Scientist: The target is prefoldin subunit 2 from Saccharomycetaceae: MEQRNNVFQAKYNEYKQILEELQTKIIELGHDKDEHTIVIKTLKDAEPTRKCYRMIGGALVESDVQTSLPILETKKENIEGTISKMKETLIQTAKEFEKWKKDNKIQVVKN

The starting binder is a nanobody: QVQLVETGGGLVQPGGSLRLSCTASGFLLMIYDNTWYRQAPGKQRELVAVIDLVDGDTNYTDSVRGRFTISRDNTKNMVYLQMNSLKPEDTAVYYCNVPGNSSWGQGTQVTVSS

The two are predicted to dock like this:
Amino acid sequence: MEQRNNVFQAKYNEYKQILEELQTKIIELGHDKDEHTIVIKTLKDAEPTRKCYRMIGGALVESDVQTSLPILETKKENIEGTISKMKETLIQTAKEFEKWKKDNKIQVVKN
Amino acid sequence: QVQLVETGGGLVQPGGSLRLSCTASGFLLMIYDNTWYRQAPGKQRELVAVIDLVDGDTNYTDSVRGRFTISRDNTKNMVYLQMNSLKPEDTAVYYCNVPGNSSWGQGTQVTVSS
Repeated sequence: MEQRNNVFQAKYNEYKQILEELQTKIIELGHDKDEHTIVIKTLKDAEPTRKCYRMIGGALVESDVQTSLPILETKKENIEGTISKMKETLIQTAKEFEKWKKDNKIQVVKN
Repeated sequence: QVQLVETGGGLVQPGGSLRLSCTASGFLLMIYDNTWYRQAPGKQRELVAVIDLVDGDTNYTDSVRGRFTISRDNTKNMVYLQMNSLKPEDTAVYYCNVPGNSSWGQGTQVTVSS
């Protein structure tokens, strides 16, 4: 009895932790996407040959607007795709959690 | 709670190949950059390979570049290290981890010996 309750508690905590970490990471990536959006908007208004700097491996590397802009747009696209995949995982994991709670008659009391 | 499990090590001759696997319980590897490290006897643990969570870009320490390949399968919650053209200098215990996690797995021993 006590070991069985410990197993249910552990699995409940595991679902909660995974869902919380996914939600937090989705929010973090959303901020990264918004930052890229702002920088991209700024660079679109600048001269294509205007000097700028990129951080590569912890070093500043001299570049220009016309080189940097497509790199940033690709990065923003990749962030958006990663957010979408994480949202799909979040939805699926939440469905599994609700099914698991229902199948095991888990009752949740909110504080 | 968080637990990383490395498998796939063994004894192999120089020039041989091994594929290491890493899985995690209690969290998803897909929400982090994934990293392989190694530690030879009497040496500090060193970074071997990293894969970026967003764009999948990979980077390697110079001594393994061109011989080792990091990859991952998010549907299985697994990260891999394909090790080709193995050298005696690659002998070490190999560990996977993610940024900010101080709870290391037991690692998997790779021994390259004739």

Numbering is sequential along each chain. How does it sit?

Colleague: Against the target's helices. In the binder's CDR1, Leu28 rests on target Ile18 and Leu22, Met30 on Met86 and Thr89, and Ile31 on Glu21, Lys25 and Met86. In CDR2, Val54 lies against target Lys75, Asn78 and Ile79, with a backbone hydrogen bond to Thr82, while Asp55 forms a salt bridge with Lys75. All structures and outcomes here are computed, not measured.

Scientist: Does the binder mutation p.Asp52Pro bind better or worse than the parent sequence?

Colleague: Neither; predicted binding is about the same. Asp52 only grazes target Lys75, and proline makes no lasting contact, though the pose changes. The parent sequence stays.

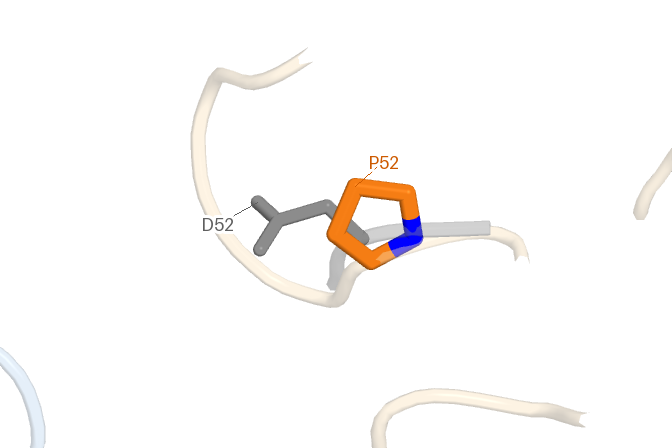
The p.Asp52Pro site, old binder overlaid on the new pose, with the old side chain gray, the new one orange and no target residue (blue in close-ups) near enough to draw. The close-ups each come from a single predicted structure, whose polar contacts are dashed; a bond that most other predictions lack is treated as absent in the text.

Scientist: Can I order p.Ile31Tyr without losing binding?

Colleague: No, predicted binding drops sharply. Isoleucine's contacts with target Glu21, Lys25 and Met86 give way to an uncertain pose. The ring may be too bulky there.

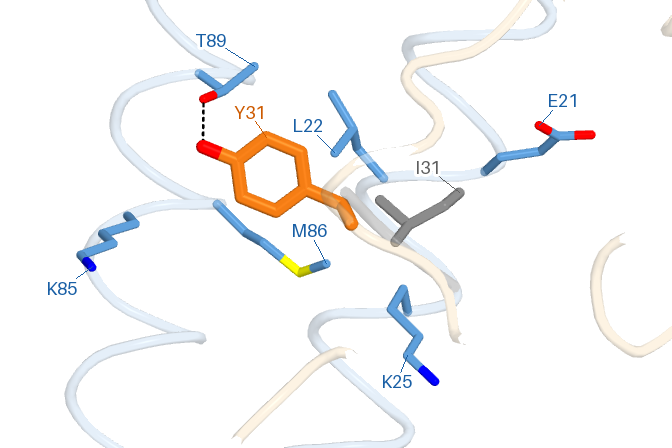
Binder p.Ile31Tyr with target Glu21, Leu22, Lys25 and Met86.

Scientist: Is p.Ile31Gln expected to enhance or reduce affinity?

Colleague: Expected to reduce it greatly, again without a reliable pose. Glutamine is long, flexible and polar, so perhaps this spot prefers something compact.

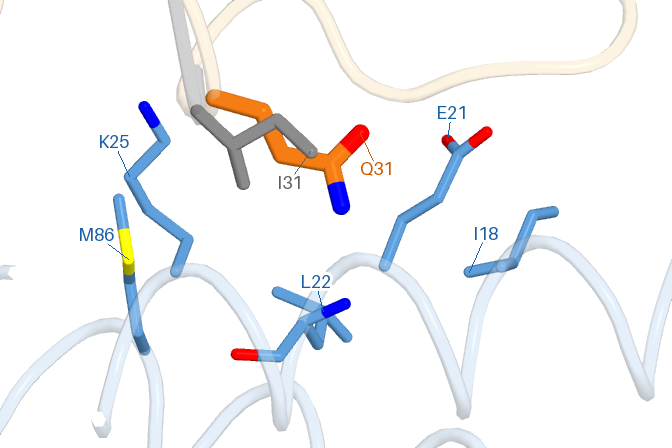
Binder p.Ile31Gln with target Glu21, Leu22, Lys25 and Met86.

Scientist: Does binding survive p.Asn34Pro with p.Leu53Pro?

Colleague: No, it is predicted to weaken severely, and the mutant finds no convincing placement. Binder Asn34 has no steady contact, and Leu53 only brushes target Lys25, Thr82 and Met86. Either proline could distort the backbone.

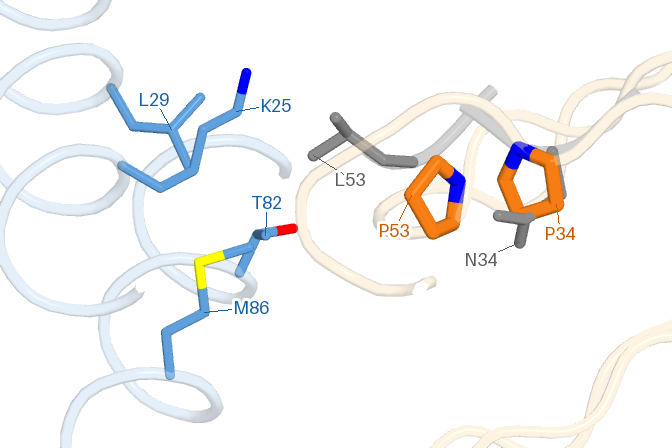
Binder p.Leu53Pro and p.Asn34Pro, overlaid on the earlier pose, with target Lys25, Leu29, Thr82 and Met86.

Scientist: Which way does p.Val54Gly shift affinity?

Colleague: Far downward in the prediction, with no dependable pose. Glycine removes the side chain lying against target Lys75, Asn78 and Ile79, and may loosen the backbone that bonds to Thr82.

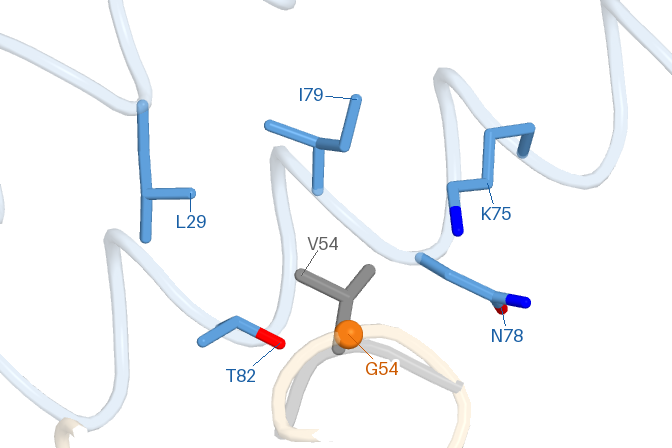
Binder p.Val54Gly, overlaid on the earlier pose, with target Lys75, Asn78, Ile79 and Thr82.

Scientist: How do p.Ile31Trp and p.Asp55Thr together affect affinity?

Colleague: Predicted affinity decreases greatly, and the pose is unresolved. Tryptophan may crowd target Glu21, Lys25 and Met86, while threonine lacks the charge that pairs with Lys75. I can't separate their effects.

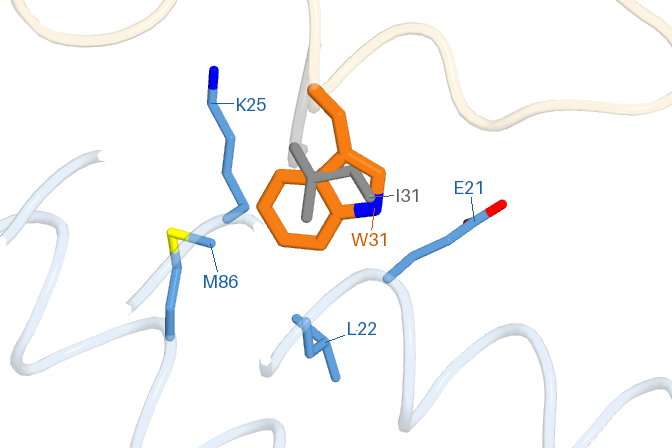
Binder p.Ile31Trp with target Glu21, Leu22, Lys25 and Met86.

Scientist: Is the mutant with p.Phe27Ile and p.Leu53Phe better or worse?

Colleague: Worse; modelled binding drops. Binder position 27 loses its faint contact with target Ile18 and Glu21. Phe53 settles on target Met86, and binder Gly26 gains a backbone hydrogen bond to Glu14, but the Asp55 bridge to target Lys75 disappears. That loss may outweigh the gains.

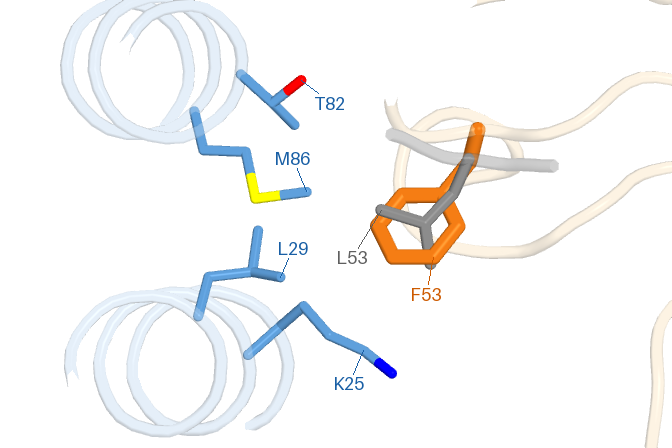
Binder p.Leu53Phe with target Lys25, Leu29, Thr82 and Met86.

Scientist: Is p.Leu53Gln safe to order?

Colleague: No, binding likely drops. Glutamine presses on target Met86, which leucine only skims, but binder Val54 loses target Asn78. The new contact may come at its neighbour's expense. We still have the starting sequence as parent.

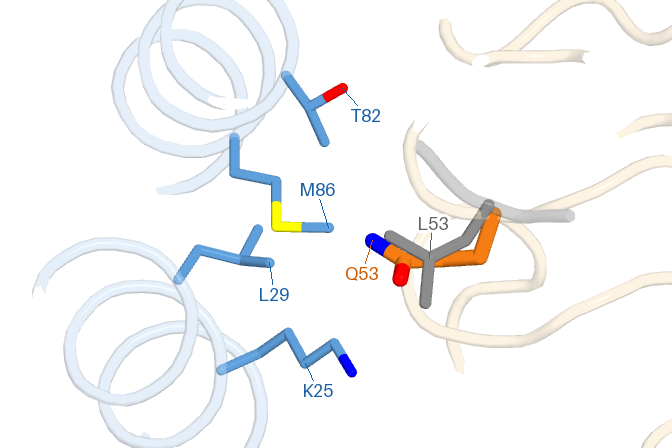
Binder p.Leu53Gln with target Lys25, Leu29, Thr82 and Met86.

Scientist: Should p.Asp55Glu enhance or reduce affinity?

Colleague: It is expected to enhance it. The salt bridge moves from target Lys75 to Lys85, which Glu55 also lies against. Glu55 gains a backbone hydrogen bond to target Thr82 as binder Val54 loses its own. The extra methylene plausibly gives the reach needed for Lys85. This becomes the parent sequence.

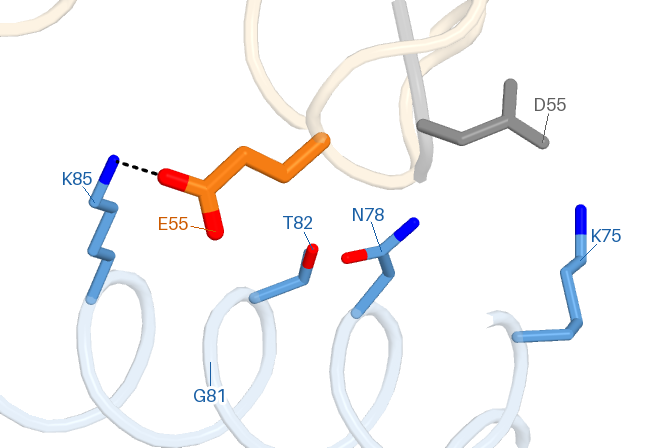
Binder p.Asp55Glu with target Lys75, Asn78, Thr82 and Lys85.

Scientist: Does binding stay intact with p.Ile31Tyr and p.Glu55Thr?

Colleague: No, the prediction is far weaker, with no trustworthy pose. Tyrosine at 31 already fares poorly alone, so this says little about threonine, though it cannot keep the salt bridge to target Lys85.

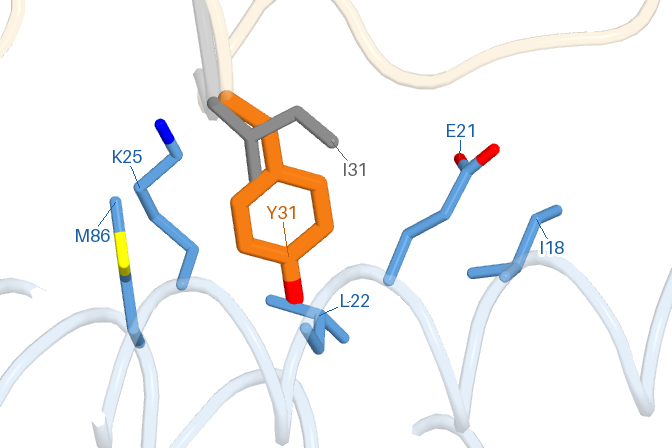
Binder p.Ile31Tyr, overlaid on the earlier pose, with target Glu21, Leu22, Lys25 and Met86.

Scientist: In which direction do p.Asn34Thr and p.Asp57Glu move affinity?

Colleague: Upward; affinity likely rises. Binder position 34 has no steady contact before or after. In the parent sequence Asp57 pairs with target Lys75, and Glu57 keeps that bridge. The contacts don't explain the gain, and neither mutation can be credited alone. Both carry forward.

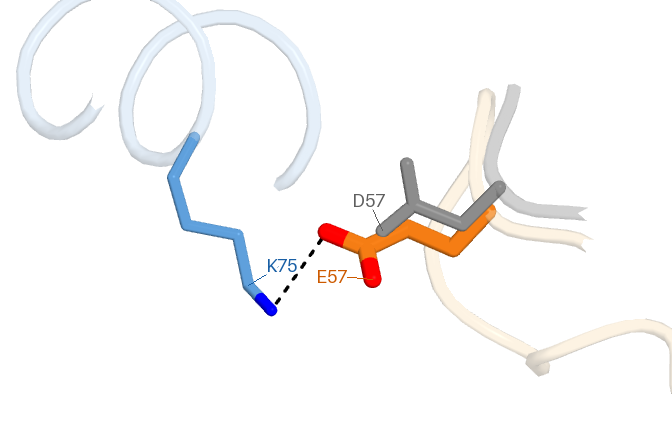
Binder p.Asp57Glu with target Lys75.

Scientist: What is the effect of p.Leu28Glu?

Colleague: Computed affinity falls steeply, and no clear pose emerges. Leucine covers target Ile18 and Leu22, and burying a charge against those hydrophobic side chains is probably costly.

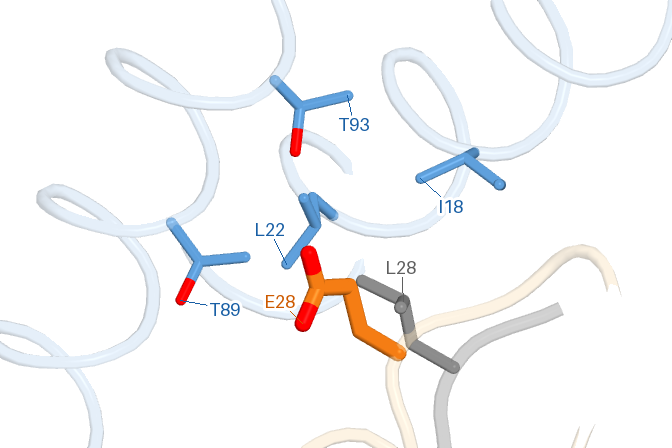
Binder p.Leu28Glu, overlaid on the earlier pose, with target Ile18, Leu22 and Thr89.

Scientist: Does p.Ile31Thr with p.Tyr32Ala bind better or worse?

Colleague: Better; predicted binding improves. Thr31 keeps target Glu21 and Lys25 and trades Met86 for Leu22. Ala32 gives up tyrosine's slight touch on Glu21. Threonine is compact and beta-branched like isoleucine, which may be why it fits where tyrosine and glutamine don't, but the gain could come from either mutation. Both join the parent sequence.

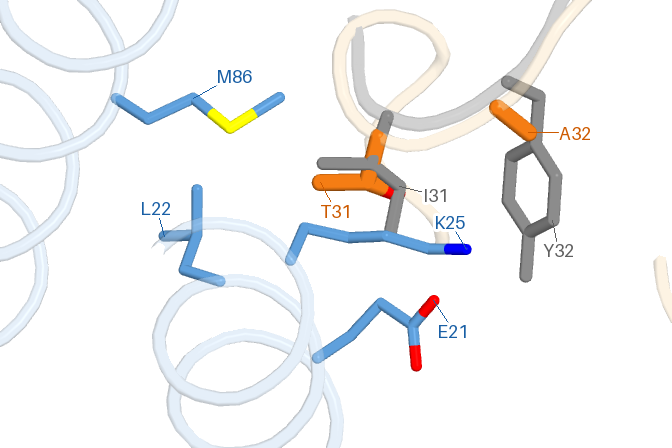
Binder p.Ile31Thr and p.Tyr32Ala with target Glu21, Leu22, Lys25 and Met86.

Scientist: Can I order p.Leu28Ser with p.Gly56Pro and keep binding?

Colleague: No, expect a large drop. Serine only skims target Ile18, Glu21 and Leu22, while position 56 grazes Asn78 either way. Binder Phe27 picks up target Glu21 and Met30 picks up Leu22, but Glu55 loses its backbone bond to Asn78 and its packing against Lys85. Lost hydrophobic cover and a stiffened CDR2 could both contribute.

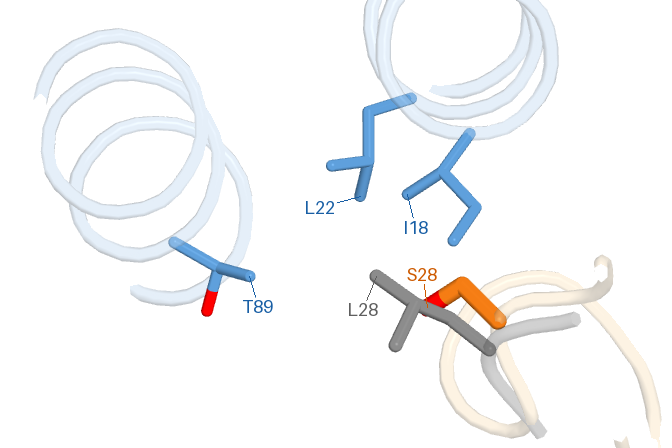
Binder p.Leu28Ser with target Ile18, Leu22 and Thr89.

Scientist: Would p.Leu28Ile be enhancing or reducing?

Colleague: Expected to be reducing. Isoleucine still meets target Ile18 and Leu22, and binder Met30 adds Leu22, so the contacts don't account for it. Leucine's shape may simply fit better.

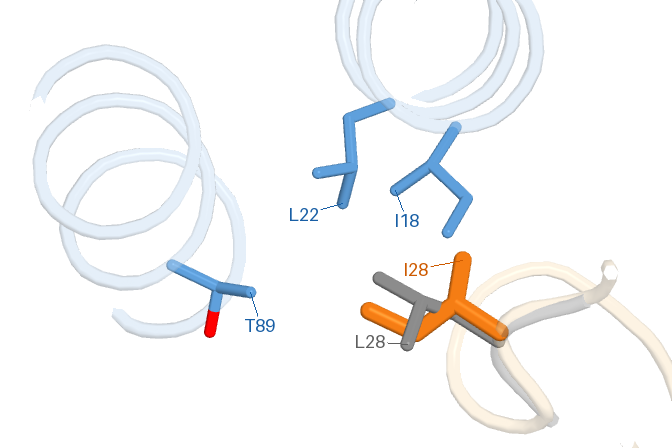
Binder p.Leu28Ile with target Ile18, Leu22 and Thr89.

Scientist: Does binding survive p.Leu53Asp?

Colleague: No, it weakens greatly in the prediction. In this parent sequence Leu53 rests on target Leu29; aspartate swaps that for a salt bridge with Lys25. The bridge apparently can't replace leucine's hydrophobic fit.

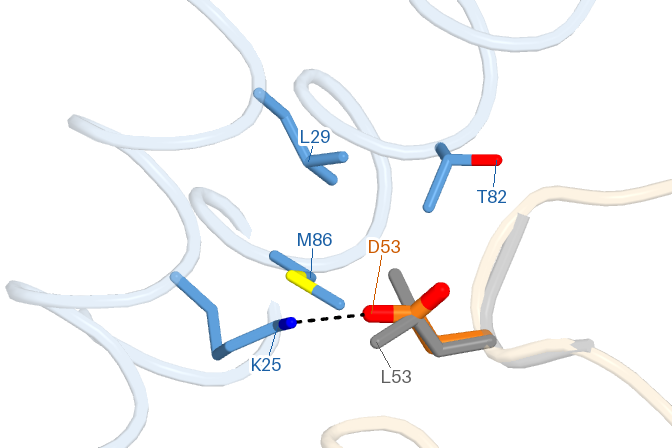
Binder p.Leu53Asp with target Lys25, Leu29, Thr82 and Met86.

Scientist: Which way do p.Met30Ala and p.Glu55Ser shift affinity?

Colleague: Sharply downward, by prediction, leaving no credible pose. Binder Met30 spans target Lys85, Met86 and Thr89, while Glu55 bridges to Lys85 and makes backbone bonds to Asn78 and Thr82. Shortening both probably strips too much contact, though their shares are unknown.

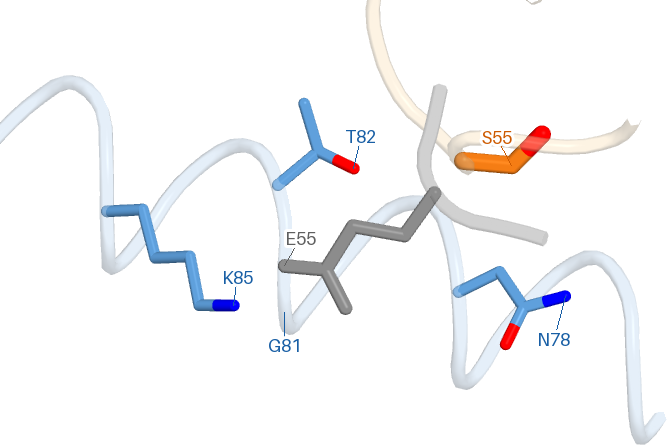
Binder p.Glu55Ser, overlaid on the earlier pose, with target Asn78, Thr82 and Lys85.

Scientist: Which design comes out best overall?

Colleague: The one carrying p.Ile31Thr, p.Tyr32Ala, p.Asn34Thr, p.Asp55Glu and p.Asp57Glu: QVQLVETGGGLVQPGGSLRLSCTASGFLLMTADTTWYRQAPGKQRELVAVIDLVEGETNYTDSVRGRFTISRDNTKNMVYLQMNSLKPEDTAVYYCNVPGNSSWGQGTQVTVSS

It is predicted to bind far better than the start, with moderate confidence in the interface.

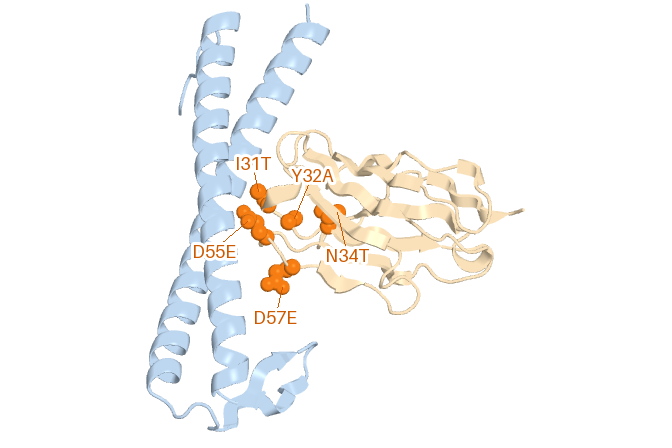
The final complex, target pale blue and binder pale orange, with side chains that differ from the start as orange spheres.

Scientist: So what does this target want from a binder?

Colleague: The predictions favor hydrophobic packing alongside acids that reach its lysines. In CDR1, that means leucine at 28 on target Ile18 and Leu22, methionine at 30 across Lys85, Met86 and Thr89, and a compact, branched residue at 31 against Glu21, Leu22 and Lys25, with Thr31 and Ala32 favored as a pair. In CDR2, it means leucine at 53 on target Leu29, valine at 54 on Asn78 and Ile79, and glutamates at 55 and 57 for Lys85 and Lys75.

They disfavor aromatics or glutamine at binder position 31, glycine at 54, and every replacement tried for Leu28 or Leu53, especially acids. Shortening Met30 and Glu55 together also looks costly, as do the mutants with prolines at 34 and 53 or at 56, though none of those mutations is tested alone.